# A Modelled Nanobody Interface on a Cupin from *Kibdelosporangium aridum*

## The target face and the starting nanobody

The most distinctive feature of this site was a tryptophan near the C-terminal end of the target, carried on a short helix and bordered by proline, histidine, leucine and alanine. The target was a cupin from *Kibdelosporangium aridum*, a member of a family named for its barrel-shaped fold. The binder was a nanobody, a single antibody domain that contacts its target mainly through three loops, CDR1 to CDR3. Every structure and outcome below was computed rather than measured, so experiments might disagree.

Target sequence: MIVVENARMAETPNAVLASLATPSLGSKDLSTWRVSMQEGAQGPVHAIDREQVWVTLAGTVEFIADGSAKLVRTGQAAILPAGEVRQVRVVDGPVEALVCMSVGGFASVPGSDARHPLPWAE

Starting nanobody sequence: QVQLQESGGGLVQAGGSLRLSCAASGNINSSMTMGWYRQAPGKEREFVAGIEDGKTYPADSVKGRFTISRDNAKNTVYLQMNSLKPEDTAVYYCAAIDLKKWIQYWGQGTQVTVSS

Backbone model:
């Protein structure tokens, strides 16, 4: 068994991401990272080609998918199906969340077949 | 650092046509995905059509009726809307997505109203 001593940090305009256990850090099957988002932050509309599990550790986010919006409050988890177009936004920040998925996932914008890497998952 | 301004909305009869424009300024480039979204009263915002690297991706609900295009010289994206139906009534938003930086920019929206 491996203890990952230090998270690999990344930033986007809307989040700080801490890679916890990913292939580059020694995992084989799962990628896990922590997401920190401030009040008012929102991510882009996108899809991922792997199922993701989002666990809210602090604050509340809303996921918007296919005409529906659902809150994910502290202590709750969201199952984000592979291929589903979604967007996350903070509704009660600051937010801390844990995200996991199987290794090798890529992001896309609605309708596009172009694949974009997820550096924090690698 | 990307600003998006929509224009061309208005009132139109069912079966009619409208052309929406979205002027982009700032650090925009041709490889960013540009797109149109809409939000009808009481509903969540939904994807309408996108363009990335010259390829177009209309949503199934508008395929055959709406056409997205881009003029890279003007940094402008267009949505040609034909055979409009009352259910197309919504605020239409332009968006630019950069999945390398993991950010999306939105315009302020333009109202399209299709009367029966």
């Amino acid at each position: 068994m491996i203890v990952v001593e230090n998270a690999r940090m990344a930033e986007t305009p809307n989040a700080v991401l801490a890679s916890l256990a990913t292939p580059s850090l020694g995992s084989k099957d799962l990628s896990t990272w922590r997401v920190s988002m401030q009040e008012g932050a929102q991510g882009p509309v996108h899809a991922i080609d792997r199922e993701q599990v989002w666990v809210t550790l602090a604050g509340t986010v809303e996921f918007i998918a296919d005409g529906s919006a659902k809150l994910v409050r502290t202590g709750q988890a969201a199952i984000l199906p592979a291929g589903e177009v979604r967007q996350v936004r903070v509704v009660d920040g600051p937010v801390e969340a844990l995200v996991c998925m199987s290794v090798g996932g890529f992001a896309s914008v609605p309708g596009s077949d172009a694949r974009h890497p997820l550096p924090w998952a690698e | 650092q990307v600003q998006l301004q929509e224009s061309g909305g208005g009132l139109v009869q069912a079966g009619g046509s409208l052309r929406l424009s979205c002027a982009a300024s700032g650090n925009i480039n041709s490889s960013m995905t540009m797109g149109w979204y809409r939000q009808a009263p009481g509903k969540e915002r939904e994807f309408v059509a996108g363009i990335e690297d010259g390829k177009t991706y209309p949503a199934d609900s508008v395929k055959g009726r709406f056409t997205i295009s881009r003029d890279n010289a003007k940094n402008t994206v267009y949505l040609q809307m034909n055979s409009l139906k009352p259910e197309d009534t919504a605020v239409y938003y332009c968006a630019a997505i950069d999945l390398k930086k993991w950010i999306q920019y939105w315009g302020q929206g333009t109202q399209v109203t299709v009367s029966s």

Numbering runs sequentially along each chain, not by an antibody scheme. In the starting model, the nanobody's Trp102 (CDR3) lay against the target's Trp120, Thr12, Pro44, His46, Ala107 and Leu118. Beside this cluster, Val109 to Asp113 of the target formed a loop facing CDR1 and CDR2. Each design below was compared with the best one so far, called the parent.

## Positions 52 and 33, facing Ser112 and Val109

The first design carried Glu52His, in CDR2. Per the model, this substitution probably impaired recognition of the target severely, and the parent was kept. Glu52 had hydrogen-bonded to the target's Ser112 and His116. With His52 the model gave no trustworthy placement, so the contacts cannot explain the result; the substitution did remove a negative charge.

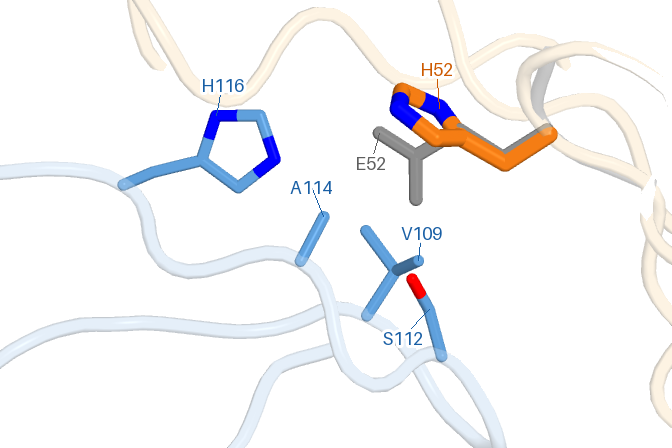
Glu52His, with the old side chain in gray, the new one in orange and the target's Val109, Ser112, Ala114 and His116 in blue, laid onto the earlier design's pose. Only one of the repeated predictions is pictured each time, with dashes for its possible hydrogen bonds; the description keeps to bonds found in a majority of the models.

The next design carried Thr33Ile, in CDR1. The Thr33Ile variant was predicted to bind the target better, and it became the parent. Residue 33 touched the target's Val109 before and after, while the binder's Leu99 gave up Pro44, Ala107 and Ser108. The likely reason is that isoleucine offers Val109 a larger, more hydrophobic surface than threonine.

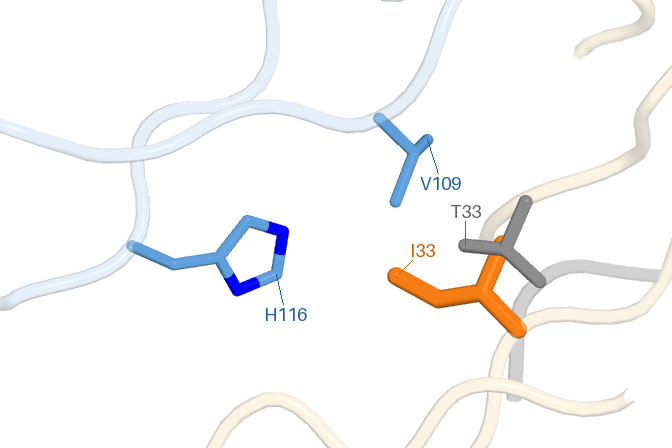
Thr33Ile beside the target's Val109 and His116.

## CDR2, CDR3 and CDR1 along the loop edges

Tyr57Phe/Ile103Gly paired a CDR2 change with one in CDR3. On the model's evidence, I would call the pair a clear loser for binding the target, and the parent stood. Phe57 kept Tyr57's contacts with the target's Gly111 and Ser112. Gly103 lost Ile103's contact with Pro13 and only grazed Asn14 and Pro44, while Trp102 lost Thr12, His46 and Ala107. The missing side chain at 103 may have contributed, but the pair does not separate the two effects.

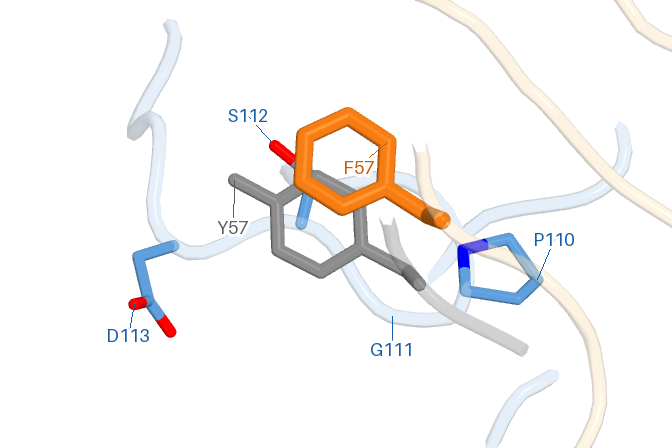
Tyr57Phe beside the target's Pro110, Gly111, Ser112 and Asp113.

Ile33Leu/Ile103Met exchanged one hydrophobic residue for another in both CDR1 and CDR3. Should this pair be adopted, the model expects the target to be held far more weakly; it was not carried forward. In the parent, Ile33 met the target's Val109 and Ile103 met Pro13. Neither new side chain could be placed reliably, so the contacts offer no explanation and no way to apportion blame.

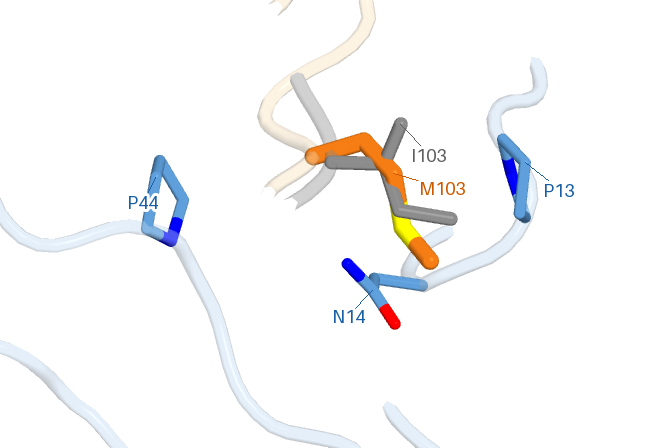
Ile103Met beside the target's Pro13, Asn14 and Pro44.

Ile33Asn returned to CDR1 alone. Per the model, it probably impaired recognition of the target, and Ile33 was retained. Asn33 still touched the target's Val109, and its side chain hydrogen-bonded to the backbone of Gly111. Phe47 also gained Gly111 and Tyr57 gained Asp113, but Glu52 lost its hydrogen bond to His116. A polar amide against hydrophobic Val109 is a plausible cost that the new hydrogen bond did not repay.

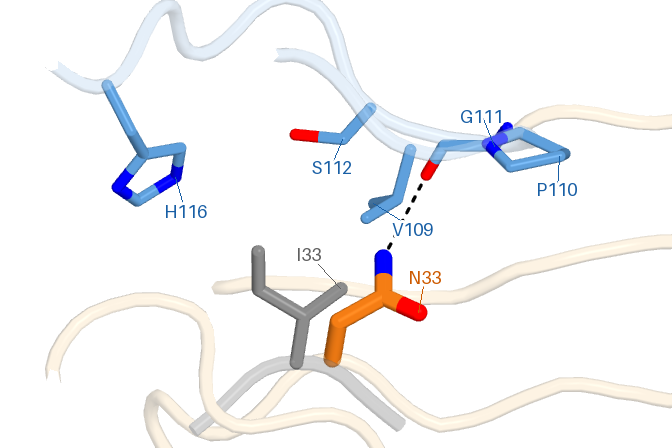
Ile33Asn beside the target's Val109, Pro110, Gly111, Ser112 and His116.

## The CDR3 core and the Asp113 side

Tyr57Leu/Trp102Tyr altered CDR2 and the centre of CDR3. The double variant was predicted to bind the target far worse, and the parent was unchanged. Leu57 kept the target's Gly111 and Ser112. Tyr102 held Pro44 and Trp120 but left Thr12, His46, Ala107 and Leu118, reaching Met37, Gly43, Trp54 and Val88 instead. Its backbone hydrogen-bonded to Asn14. Tyrosine's smaller ring may have filled the original cluster less well, though this pair alone could not show that.

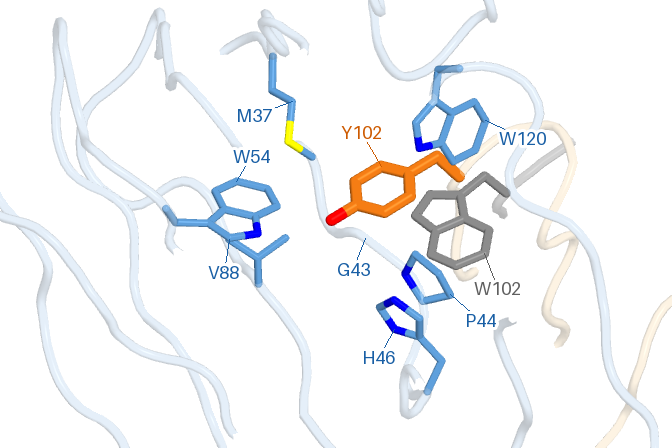
Trp102Tyr beside the target's Met37, Gly43, Pro44, His46, Trp54, Val88 and Trp120.

Ile33Leu/Leu99Pro joined CDR1 and CDR3 changes. I would call the pair a loser for binding the target, as far as the model can tell, and neither change was kept. Leu33 made only slight contact with the target's Val109 and Ser112, and Pro99 kept His116 but lost Val109. A new salt bridge between the binder's Lys55 and the target's Asp113 did not bring the design level. Weaker hydrophobic contact with Val109 is a reasonable inference, shared between the two substitutions.

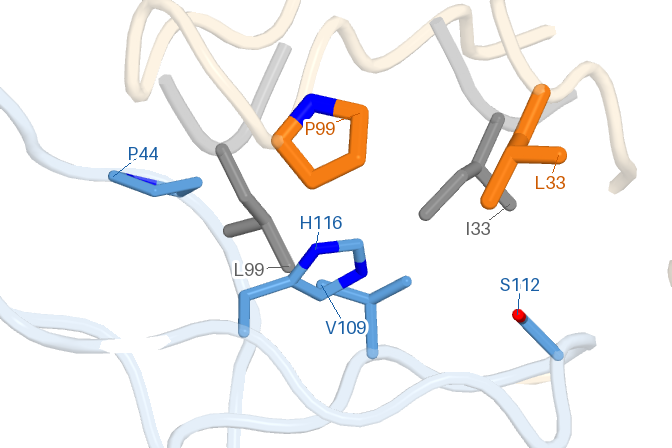
Leu99Pro and Ile33Leu beside the target's Pro44, Val109, Ser112 and His116.

Tyr57Lys was tried alone in CDR2. Should it be adopted, the target is expected to be held more weakly, so Tyr57 remained. Lys57 kept the target's Gly111 but lost Ser112, and Glu52 lost its hydrogen bond to His116. Although lysine could in principle attract the acidic Asp113, no salt bridge appeared here. The loss of the aromatic ring may therefore have gone uncompensated.

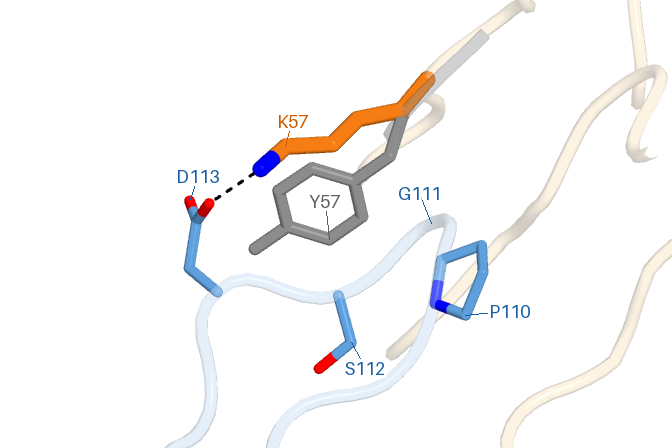
Tyr57Lys beside the target's Pro110, Gly111, Ser112 and Asp113.

Tyr57Asn/Leu99Lys changed CDR2 and CDR3 together. Per the model, the pair probably impaired recognition of the target severely, and it was dropped. Asn57 touched the target's Gly111 and hydrogen-bonded to its backbone, but lost Ser112. Lys99 kept His116 and lost Val109. A charged side chain suits hydrophobic Val109 poorly, which may be part of the cause; the share due to Asn57 is unknown.

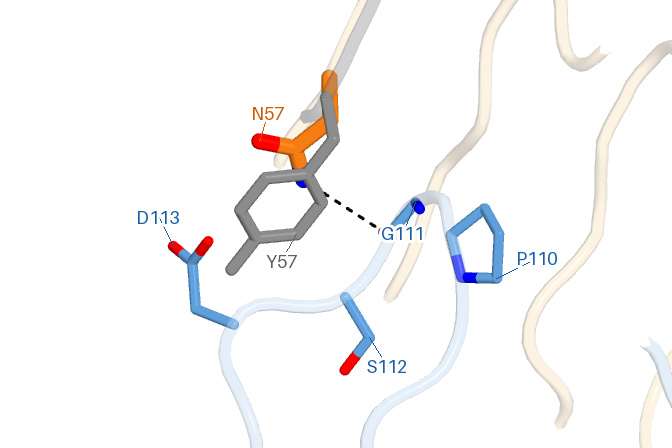
Tyr57Asn beside the target's Pro110, Gly111, Ser112 and Asp113.

Lys101Phe placed an aromatic residue in CDR3. The variant was predicted to bind the target far worse, and Lys101 stayed. Both side chains made only glancing contact with the target's Thr12 and Pro13, and the Lys55 to Asp113 salt bridge even appeared. The contacts do not account for so large a drop.

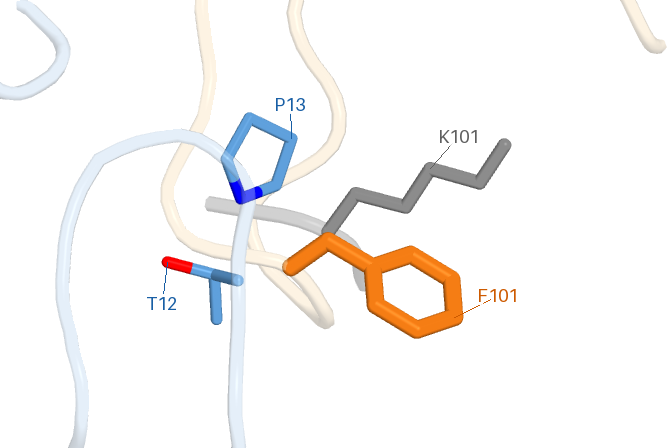
Lys101Phe beside the target's Thr12 and Pro13.

Tyr57Lys/Ile103Val combined the earlier CDR2 change with a slightly smaller hydrophobic residue in CDR3. I would call the pair neutral for binding the target, by the model's estimate, and the parent was kept. Val103 preserved the contact with the target's Pro13. Lys57 again lost Ser112, but now formed a salt bridge with Asp113. That charge pairing, absent when Tyr57Lys was modelled alone, may have offset the lost tyrosine.

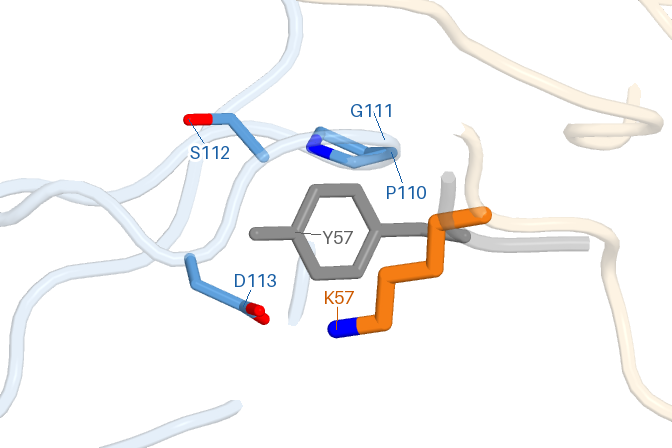
Tyr57Lys beside the target's Pro110, Gly111, Ser112 and Asp113, from the design that also carried Ile103Val.

## Position 102 at the Trp120 cluster, and position 28

Trp102Tyr was next tested alone. Should it be adopted, the model expects the target to be held far more weakly, and Trp102 was retained. Tyr102 repeated its earlier shift away from the target's Thr12, His46, Ala107 and Leu118. Ile103 also lost Pro13, and Trp106 lost Val45. With no second substitution to share the blame, the smaller aromatic ring appears to be a poor replacement here.

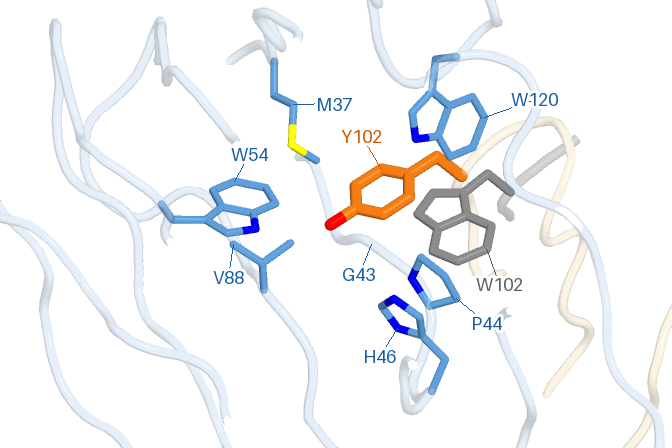
Trp102Tyr, tested alone, beside the target's Met37, Gly43, Pro44, His46, Trp54, Val88 and Trp120.

Trp102Val put a small aliphatic residue at the same place. Per the model, it probably impaired recognition of the target severely, and the parent stood. Of Trp102's six neighbours on the target, Val102 kept only Trp120, although its backbone gained a hydrogen bond to Asn14. Valine is probably too small to cover this surface.

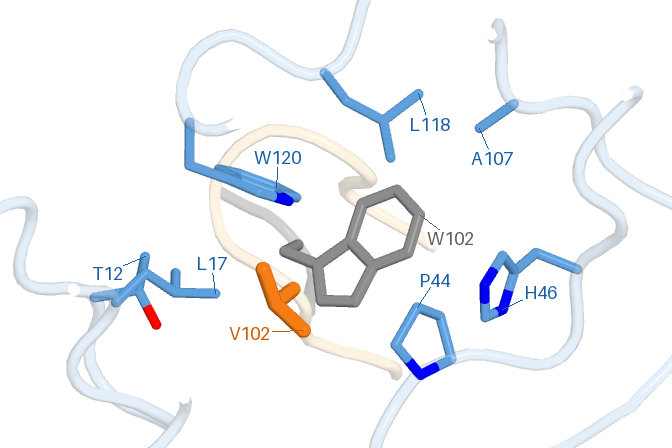
Trp102Val beside the target's Thr12, Leu17, Pro44, His46, Ala107, Leu118 and Trp120.

Ile28Val made a small change in CDR1. The variant was predicted to bind the target about equally well, and it was not carried forward. Neither side chain made lasting contact with the target, which fits the absence of an effect.

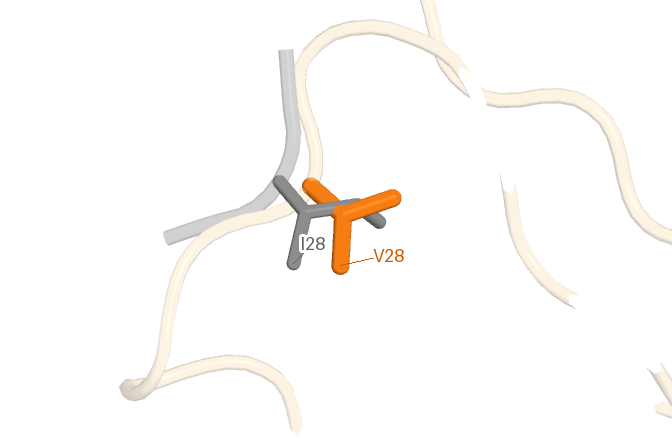
Ile28Val, with no target residue close enough to be drawn.

## CDR2 and CDR3 around Ser112, His116 and Val109

Glu52His/Leu99Met brought histidine back to CDR2, now with Ile33 present and a CDR3 change alongside. I would call the pair a winner for binding the target, again only as a prediction, and both substitutions entered the parent. His52 kept the hydrogen bond to the target's Ser112 and packed against it, giving up His116. Met99 kept Leu99's contacts with Val109 and His116, while Ile33 gained Gly111 and Ser112. Histidine can evidently be accommodated in this setting, but the pair does not reveal which substitution helped.

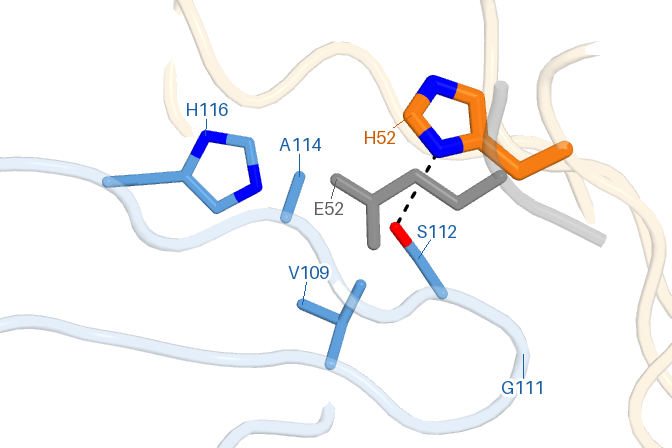
Glu52His beside the target's Val109, Gly111, Ser112, Ala114 and His116, from the design that also carried Leu99Met.

Trp102Ile tested a larger aliphatic residue than valine. Should it be adopted, the target is predicted to be held more weakly, and Trp102 stayed. Ile102 kept the target's Thr12, Pro44 and Trp120 but lost His46, Ala107 and Leu118. Its smaller, non-aromatic side chain probably left part of the cluster uncovered.

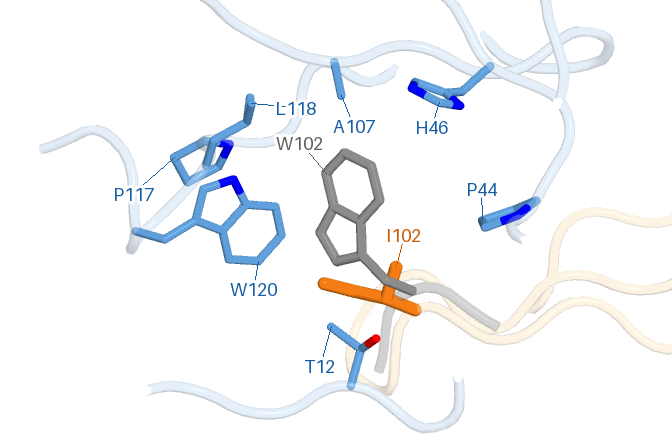
Trp102Ile beside the target's Thr12, Pro44, His46, Ala107, Pro117, Leu118 and Trp120.

Ile97Thr introduced a smaller, more polar residue in CDR3. Per the model, it probably enhanced recognition of the target, and it was carried forward. Thr97 kept Ile97's contact with the target's Val109, while Met99 gained Pro44. The smaller side chain may have let Met99 settle differently, though the contacts give only modest support for this.

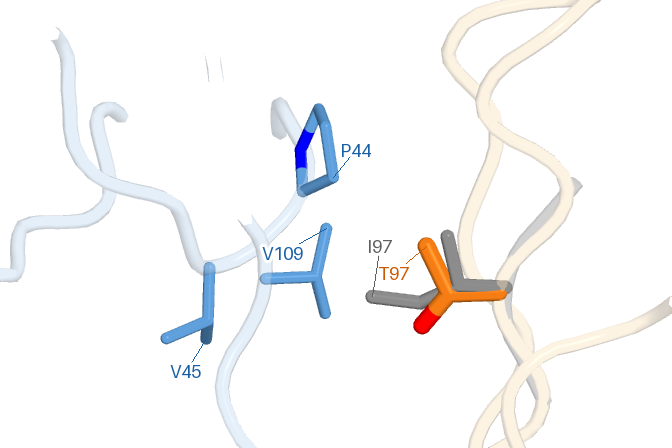
Ile97Thr beside the target's Pro44, Val45 and Val109.

## The final interface and what this target wants

The best design overall was this last one, combining Thr33Ile, Glu52His, Leu99Met and Ile97Thr. It was predicted to bind far better than the starting nanobody.

Final nanobody sequence: QVQLQESGGGLVQAGGSLRLSCAASGNINSSMIMGWYRQAPGKEREFVAGIHDGKTYPADSVKGRFTISRDNAKNTVYLQMNSLKPEDTAVYYCAATDMKKWIQYWGQGTQVTVSS

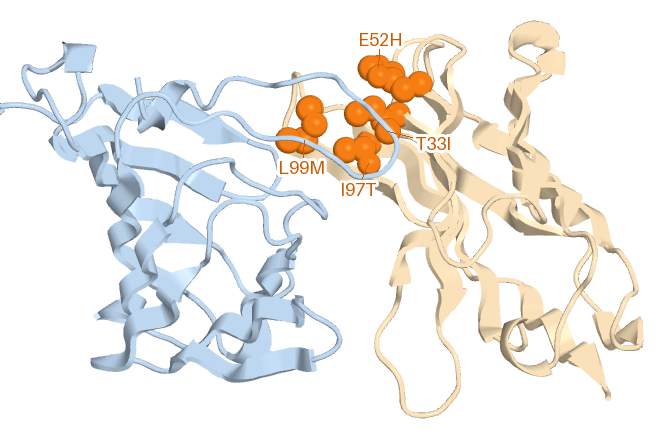
The whole final complex, with the target in pale blue, the binder in pale orange and the side chains that differ from the start as orange spheres.

The predictions favor a binder that fills the cluster around the target's Trp120 with a tryptophan at position 102. Tyrosine, valine and isoleucine each fared worse there when tested alone, so neither aromaticity nor hydrophobicity was enough by itself.

Against Val109, they favor isoleucine at position 33 over threonine or asparagine. Leucine there appeared only in losing pairs and remains unresolved. Threonine suited position 97, so not every neighbour of Val109 needs to be strongly hydrophobic. Methionine at 99 belonged to a successful pair, whereas proline and lysine appeared only in losing ones.

Along the Gly111 to Asp113 loop, tyrosine at position 57 is the safer choice. In the final model it touched all three residues and hydrogen-bonded to Asp113, which also formed a salt bridge with Lys55. Lysine at 57 lost ground alone but came out even alongside Ile103Val. Position 52 needs a partner for Ser112; histidine served in the final setting, yet failed in the starting one, so its value seems to depend on context.

At position 103, isoleucine met Pro13 and valine was tolerated in a pair, while glycine and methionine occurred only in pairs that fared far worse. Lys101 is best left alone, even though its contacts do not show why, and position 28 can apparently be isoleucine or valine. Above all, the predictions advise against shrinking Trp102, placing a polar amide at position 33, or judging a substitution by a single new hydrogen bond or salt bridge.